Designing a nanobody against the ribonuclease VapC

The target is VapC, a bacterial ribonuclease. The site is a mostly helical surface where hydrophobic side chains lie among charged ones.

Target sequence: MMLTFFDTNVLVYLFDTDSPEKANRARAVFGEAVEEGRFVISTQVLQEFFVTVTRKLAVPLSVVDAEEAVRGFAELSVTPVDVPQVLAAIGRSRTMQISFWDALIIEAALSVGATRLLTEDLQHGCRFDGLRIENPFL

Starting nanobody: EVQLVESGGGLVQAGGSLRLSCVASGILVALFPMAWYRQPPGNERDWVATIRLSTINYADSVKGRFTVSRDNAKNTLYLQMNSLEPEDTATYYCWDELFDIWGQGTLVTVSS

In silico complex, binder last:
Amino acid sequence: MMLTFFDTNVLVYLFDTDSPEKANRARAVFGEAVEEGRFVISTQVLQEFFVTVTRKLAVPLSVVDAEEAVRGFAELSVTPVDVPQVLAAIGRSRTMQISFWDALIIEAALSVGATRLLTEDLQHGCRFDGLRIENPFL
Amino acid sequence: EVQLVESGGGLVQAGGSLRLSCVASGILVALFPMAWYRQPPGNERDWVATIRLSTINYADSVKGRFTVSRDNAKNTLYLQMNSLEPEDTATYYCWDELFDIWGQGTLVTVSS
């Protein structure tokens, strides 16, 4: 009912050995959302997660471990990105002057009726219709 | 709320085999460690094995005899115990790190 959409950066912290405080916080918010049946992400999040944990972390995950993590996330609520979302995100990125990729995260969250979007990259406390942006690390 | 229930324990002769199951009543998330522990009579809980993602680690005392597996479709963690010895007699518990919860345990007795 009250769905929480997770941005890629929050999920990446679950595996980031260089940021133990944020990793612990990410684990807490992730566990709570999963236990309450409120967790949701999009296929864009899965794509960005795989690239980030295998290519961009200081201590990268192996491809095997990253695939297993993606399989684990795929057993939870994952919404596919579709063309209407892409077109809406193009418009939103122009009107709000945010990156296309951030706008697409917002559009995916709106499309599933999420009320919260957890992310480090957008301004905490902002609202987009019924969606509230939250930085769980503050 | 997630709860864990172990089953499959019982009496078995030395050299025998048992398969333990740990069924989660809620969602089971393969991303975080789950583990088997055992508590021999009159002793503390000892670690047996841990599974996280594709990695499984075993205590030295059970390597080669015990095998952990996970069936995510059934929300179940398994412990296959082969070549059982009397020293394996214990109450076996499963543990989930994400939720920090334990099952109630299942008793395994290995007779000489």
């Amino acid at each position: 009912m009250m769905l929480t959409f997770f941005d890629t950066n929050v999920l990446v912290y679950l595996f980031d050995t260089d940021s133990p405080e944020k990793a612990n916080r990410a684990r807490a918010v992730f566990g709570e959302a999963v236990e309450e049946g409120r967790f949701v992400i999009s296929t864009q999040v899965l794509q960005e997660f795989f690239v980030t944990v295998t290519r961009k972390l200081a201590v990268p995950l192996s491809v095997v471990d990253a695939e297993e993590a993606v399989r684990g996330f795929a057993e939870l609520s994952v919404t596919p990105v579709d063309v209407p979302q892409v077109l809406a995100a193009i418009g939103r990125s122009r009107t709000m002057q945010i990156s296309f990729w951030d706008a697409l995260i917002i559009e995916a969250a709106l499309s599933v009726g999420a009320t919260r979007l957890l992310t480090e990259d957008l301004q905490h406390g902002c609202r987009f219709d019924g969606l509230r942006i939250e930085n769980p690390f503050l | 709320e997630v709860q864990l229930v172990e089953s499959g324990g019982g009496l078995v002769q030395a050299g025998g085999s048992l398969r333990l199951s740990c069924v989660a009543s809620g969602i089971l998330v393969a991303l975080f460690p789950m583990a088997w522990y055992r508590q021999p009579p009159g002793n503390e809980r000892d670690w047996v094995a841990t599974i996280r993602l594709s990695t499984i680690n075993y205590a030295d005392s059970v390597k080669g005899r015990f095998t952990v597996s996970r069936d995510n479709a059934k929300n179940t963690l398994y412990l296959q115990m082969n070549s059982l010895e009397p020293e394996d007699t214990a109450t076996y518990y499963c543990w989930d790190e994400l939720f920090d919860i334990w099952g109630q345990g299942t008793l395994v007795t290995v007779s000489s």

Residues are numbered sequentially along each chain, not by an antibody scheme. Every structure is computed rather than measured, as is every verdict on whether a change helps, harms or preserves binding.

1. What does G26Y do in CDR1, given that the starting design has no reliable pose from which to read Gly26's contacts? The modelled interaction gets stronger, and Tyr26 is kept. It makes no consistent contact with the target, so contacts do not explain the gain.

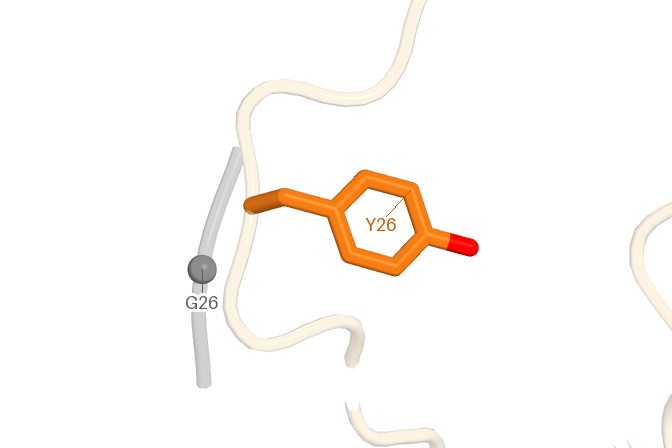
G26Y, with the old side chain gray and the new one orange; target residues, blue in these close-ups, are too distant to appear. These views use one predicted model apiece and draw its polar contacts as dashes; some don't hold up in repeat predictions, and the text doesn't count them.

2. How does V29S/L53Y fare, when Val29 rests on the target's Phe30, Gly72 and Leu76, and CDR2's Leu53 on its Asp65, Glu68 and Ala69? This mutant is expected to be a much weaker binder. It has no dependable pose. Serine may give up hydrophobic packing, or tyrosine may be too large.

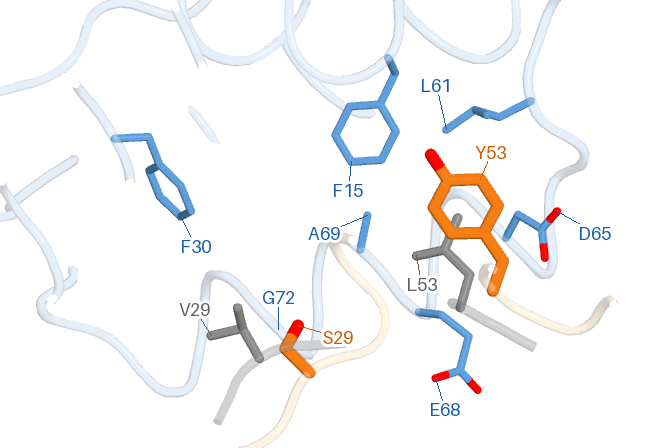
V29S/L53Y near the target's Phe15, Phe30, Asp65 and Gly72.

3. What follows from L98N in CDR3, where Leu98 lies against the target's Phe30 and Gly31? The modelled interaction gets far weaker. The binder cannot be placed with confidence, which suggests that this design relies on a nonpolar cover for that patch.

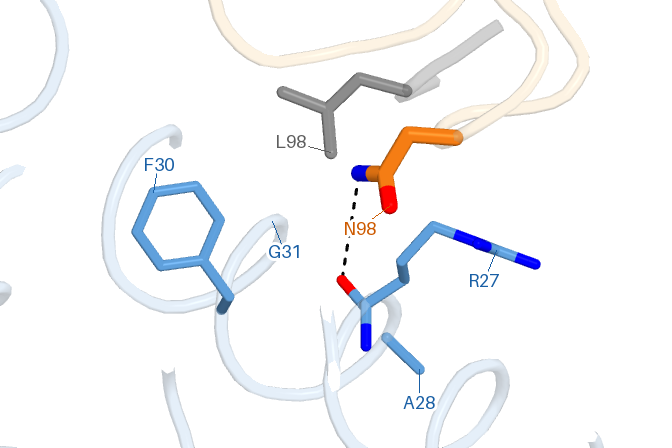
L98N beside the target's Arg27, Phe30 and Gly31.

4. What about R52Y/S54A, where Arg52 grazes the target's Phe15 and Ser54 hydrogen-bonds to its Asp65? The mutant is expected to be a stronger binder and becomes the best design so far. Tyr52 still only grazes Phe15, while Ala54 packs against the target's Val64 and bonds to Asp65 through its backbone. The added nonpolar contact may help, though neither change is tested alone.

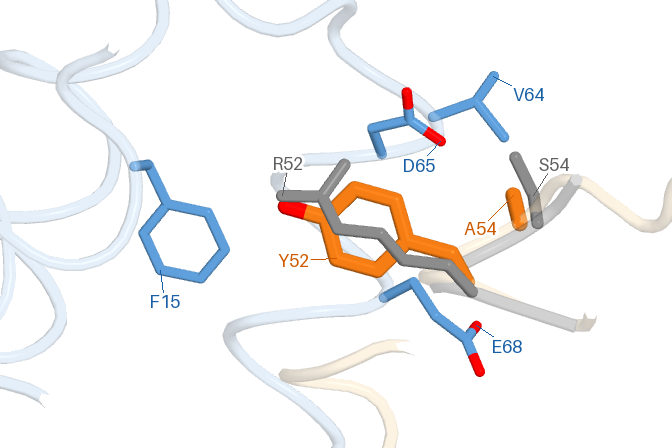
R52Y/S54A with the target's Phe15, Val64, Asp65 and Glu68.

5. How does Y52N/A54Y affect those same positions, with Tyr52 near the target's Phe15 and Ala54 against its Val64 and Asp65? The modelled interaction weakens sharply. No reliable pose emerges. A tyrosine may not fit where alanine sits so close to the helix, but losing the ring at 52 could also matter.

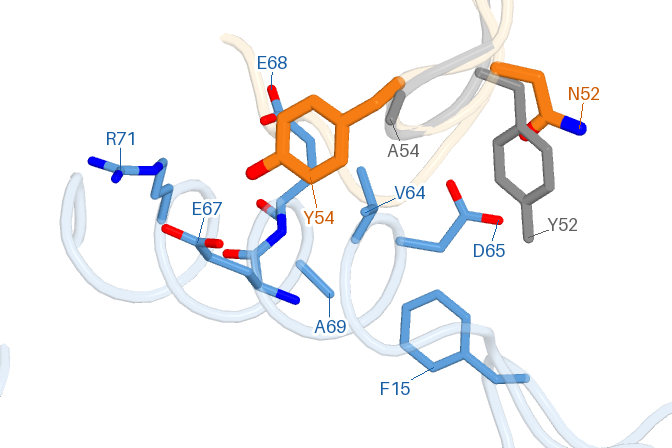
Y52N/A54Y laid onto the earlier pose, by the target's Phe15, Val64 and Asp65.

6. What comes of I27K/L53D/L98D, when Ile27 touches the target's Leu76, Leu53 its Phe15, Asp65 and Ala69, and Leu98 its Phe30 and Gly31? A much weaker binder is expected. The pose becomes uncertain. Three hydrophobic contacts receive charges that are costly to bury, and Asp53 would probably be repelled by the target's Asp65 and Glu68.

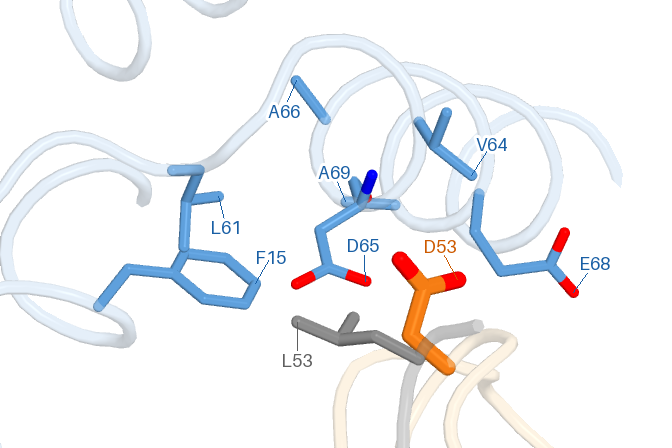
L53D laid onto the earlier pose, among the target's Phe15, Asp65, Glu68 and Ala69.

7. What is the effect of L53A/T55N, with Leu53 on the target's Phe15, Asp65 and Ala69, and Thr55 just reaching Asp65? The modelled interaction gets far weaker. Again there is no trustworthy pose. Alanine probably leaves leucine's space unfilled, although Asn55 may contribute.

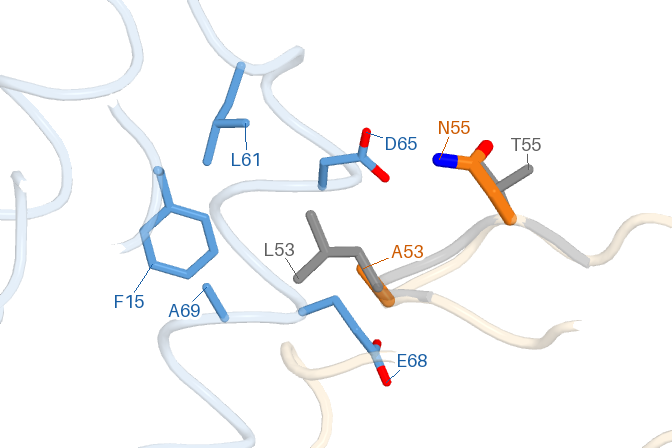
L53A/T55N laid onto the earlier pose, near the target's Phe15, Asp65 and Ala69.

8. How does A30L/L31P/L53P turn out, where Ala30 meets the target's Glu68, Leu31 its Phe15, Phe30, Ala69 and Phe73, and Leu53 its Phe15, Asp65 and Ala69? The mutant is expected to bind much more weakly. Its placement is unresolved. The prolines remove two well-packed leucines and may distort both loops.

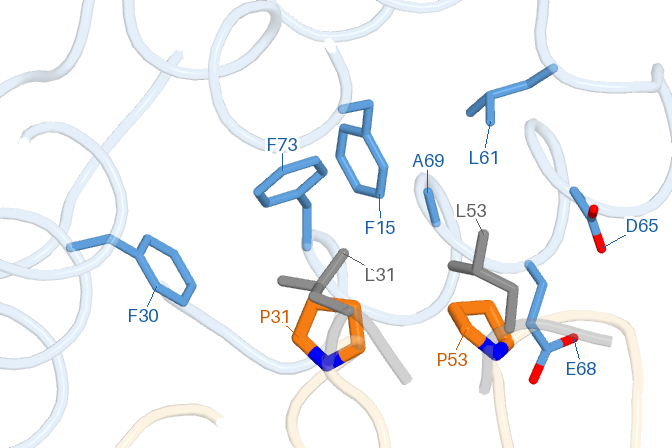
L31P/L53P laid onto the earlier pose, with the target's Phe15, Phe30, Ala69 and Phe73.

9. What does L28T/T55Y/L98V do, given that Leu28 brushes the target's Glu75, Thr55 brushes its Asp65, and Leu98 covers its Phe30 and Gly31? The modelled interaction gets much weaker. The binder shifts: Thr28 meets the target's Phe30, Val98 moves to its Arg27, and Tyr55 stays marginal. Tyr26 gains the target's Glu32 and Glu35, but Ile27 and Val29 lose its Leu76. Small threonine may be unable to replace the lost hydrophobic packing.

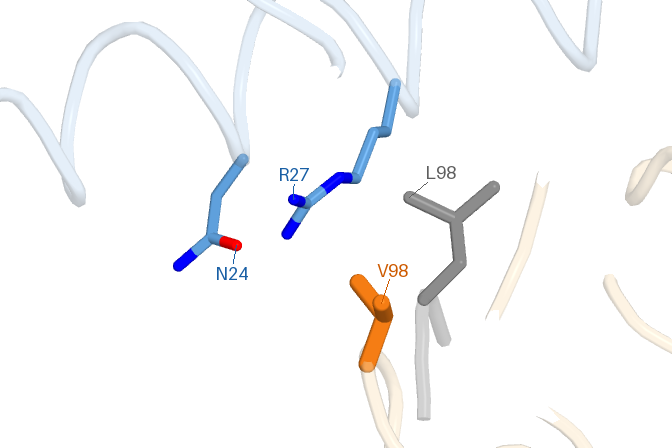
L98V by the target's Asn24 and Arg27, with the old binder laid onto the new pose.

10. How does L98N behave now that Tyr52 and Ala54 are present, with Leu98 still on the target's Phe30 and Gly31? Once more, a far weaker binder is expected. Asn98 only skims the target's Arg27 and Gly31. A new salt bridge from the binder's Glu97 to Arg27 and a hydrogen bond from Thr55 to the target's Asp65 apparently cannot make up for uncovering Phe30.

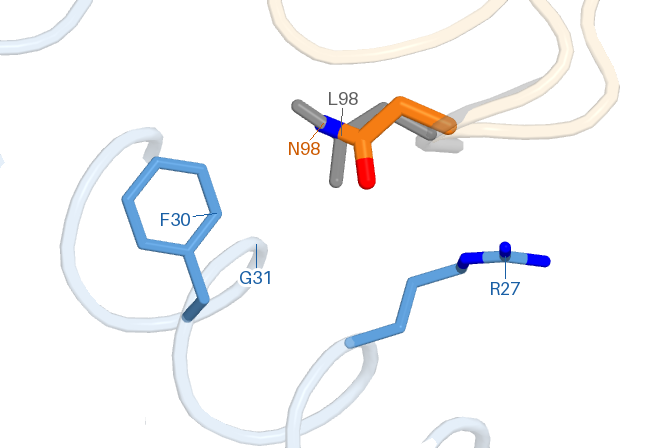
L98N with the target's Arg27, Phe30 and Gly31.

11. What happens with I27H/A30N/L53F, where Ile27 contacts the target's Leu76, Ala30 its Glu68, and Leu53 its Phe15, Asp65 and Ala69? The modelled interaction gets weaker. His27 has no lasting contact, and Asn30 barely reaches the target's Glu68 and Gly72. Phe53 keeps leucine's partners and adds Glu68, but Ala54 loses its packing and hydrogen bond, perhaps because the larger ring displaces the loop.

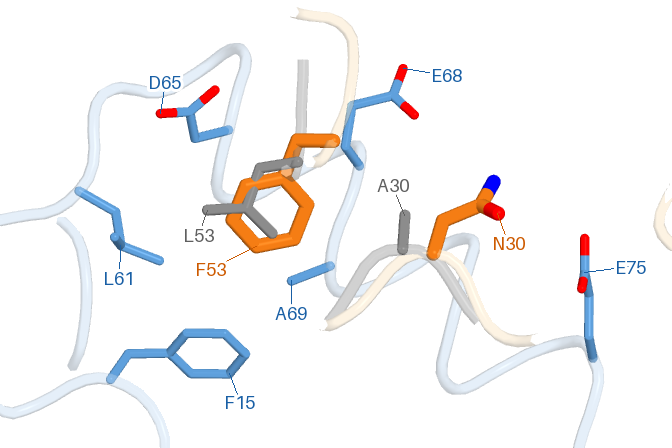
A30N/L53F near the target's Phe15, Asp65, Glu68 and Ala69.

12. Does A30V matter, with Ala30 resting on the target's Glu68? The modelled interaction is about the same, so Ala30 stays. Val30 touches Glu68 only lightly, and the binder's Asn72 gains a hydrogen bond to the target's Glu75. The extra bulk seems to offer little.

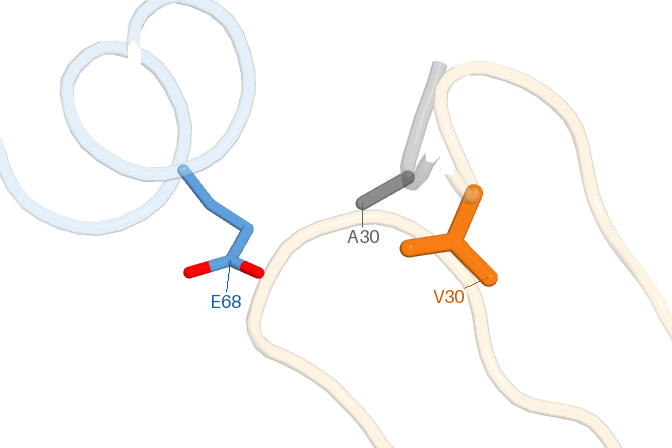
A30V beside the target's Glu68.

13. What does V29I do where Val29 fits against the target's Phe30, Gly72 and Leu76? The mutant is expected to be a weaker binder. Ile29 keeps Phe30 and Gly72 but trades Leu76 for the target's Glu75, probably a poorer partner for a hydrocarbon side chain.

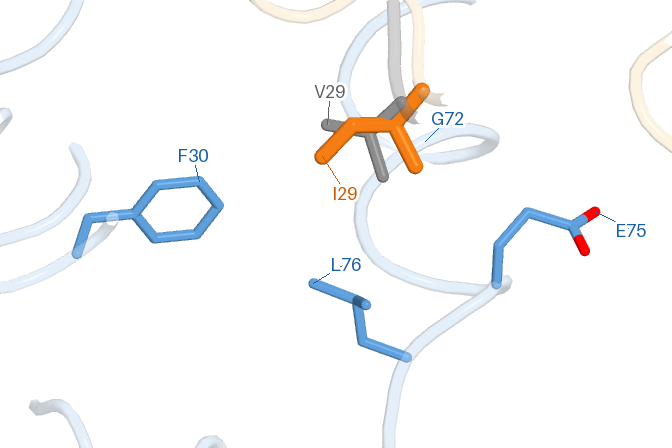
V29I among the target's Phe30, Gly72, Glu75 and Leu76.

14. And I27V, which shortens a side chain lying on the target's Leu76? Predicted binding is essentially unchanged, and Ile27 stays. Val27 keeps Leu76 and adds the target's Glu75, so either branched residue seems adequate.

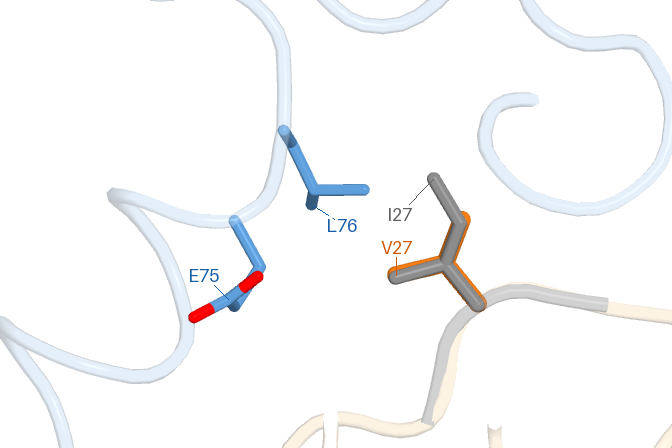
I27V with the target's Glu75 and Leu76.

15. How does L28Y/V29I/L98N fare, when Leu28 hardly reaches the target's Glu75, Val29 sits on its Phe30, Gly72 and Leu76, and Leu98 on its Phe30 and Gly31? The modelled interaction gets stronger, and all three changes are carried forward. The pose shifts, with Tyr28 packing against the target's Phe30, Val34, Gly72 and Leu76 and hydrogen-bonding to the Gly72 backbone. Ile29 loses steady contact, Asn98 rests on the target's Arg27, and Tyr26 engages its Glu32 and Glu35. V29I and L98N each hurt alone, so the likely explanation is that Tyr28 takes over the patch that Val29 and Leu98 covered, though L28Y is never tested by itself.

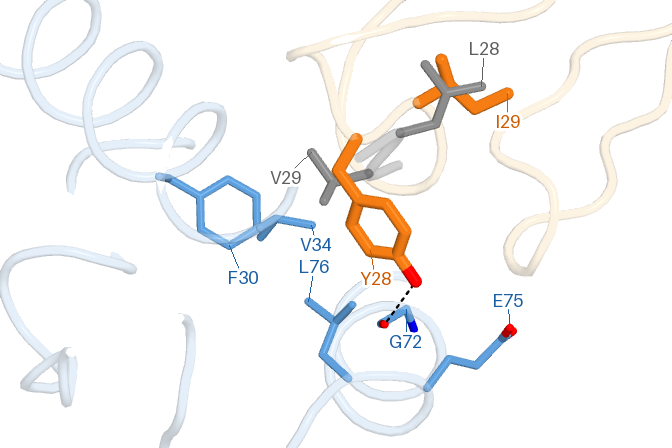
L28Y/V29I by the target's Phe30, Val34, Gly72 and Leu76, with the old binder laid onto the new pose.

16. What results from L31F, with Leu31 nestled among the target's Phe15, Phe30, Ala69 and Phe73? A much weaker binder is expected. Phe31 keeps those partners and adds the target's Gly72, but Tyr26 loses the target's Glu32 and the binder's Asn72 loses Glu75. The ring may overfill the pocket and push its neighbors away.

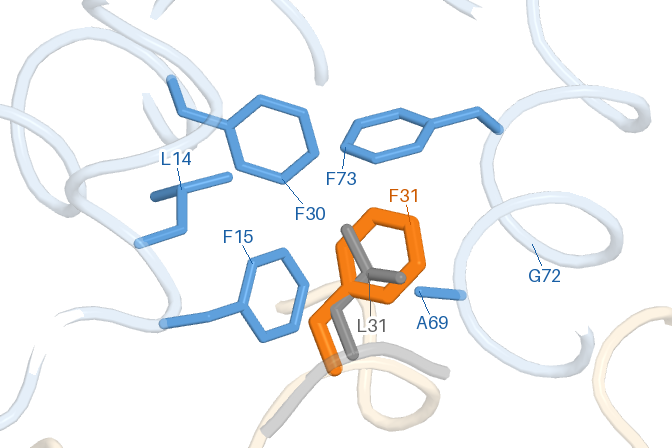
L31F among the target's Phe15, Phe30, Ala69 and Phe73.

17. What does F99N do in CDR3, where Phe99 leans on the target's Arg27? The modelled interaction gets stronger, and the change is kept. Asn99 has no persistent target contact, so contacts do not explain the gain. A polar residue may simply suit this spot better.

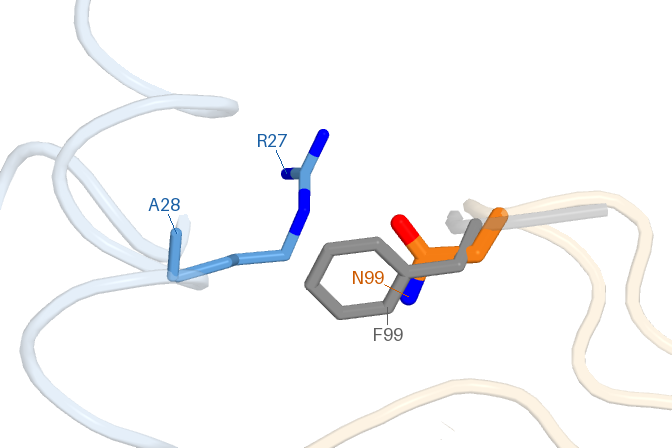
F99N near the target's Arg27 and Ala28.

The best design overall carries G26Y/L28Y/V29I/R52Y/S54A/L98N/F99N. It has a confidently predicted interface and is expected to be a far stronger binder than the start.

Final sequence: EVQLVESGGGLVQAGGSLRLSCVASYIYIALFPMAWYRQPPGNERDWVATIYLATINYADSVKGRFTVSRDNAKNTLYLQMNSLEPEDTATYYCWDENNDIWGQGTLVTVSS

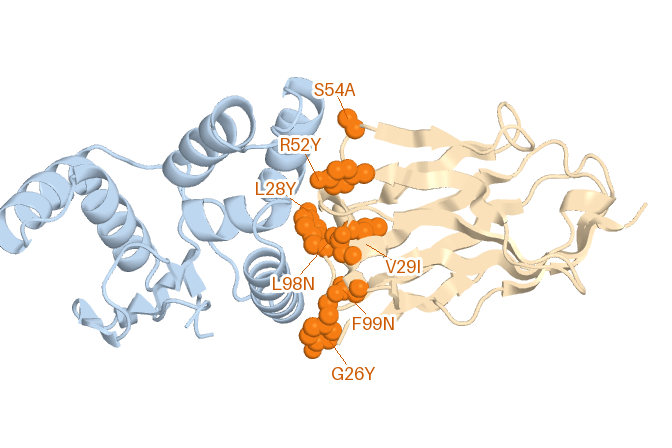
The final complex, with the target pale blue, the binder pale orange and the changed side chains as orange spheres.

The predictions favor a binder that covers the target's hydrophobic patch with closely fitting side chains. In CDR1, that means leucine at 31 among the target's Phe15, Phe30, Ala69 and Phe73, and tyrosine at 28, whose ring packs by Val34 and Leu76 and which also bonds to the backbone of Gly72. The binder's Phe32 adds packing on the target's Leu14, Arg27 and Phe30, and Tyr26 lies along its Glu32 and Glu35.

In CDR2, they favor leucine at 53 and a small alanine at 54, although neither position is varied alone. Polar contacts line the edge: the binder's Ala54 backbone and Thr55 bond to the target's Asp65, and framework Arg70 pairs with its Glu68. In CDR3, asparagines suit 98 and 99 in the final pose, but leucine is favored at 98 in the earlier pose, without Tyr28.

The predictions argue against a larger ring at 31, against charges or prolines at packed hydrophobic positions, and against uncovering the target's Phe30 unless another side chain takes over.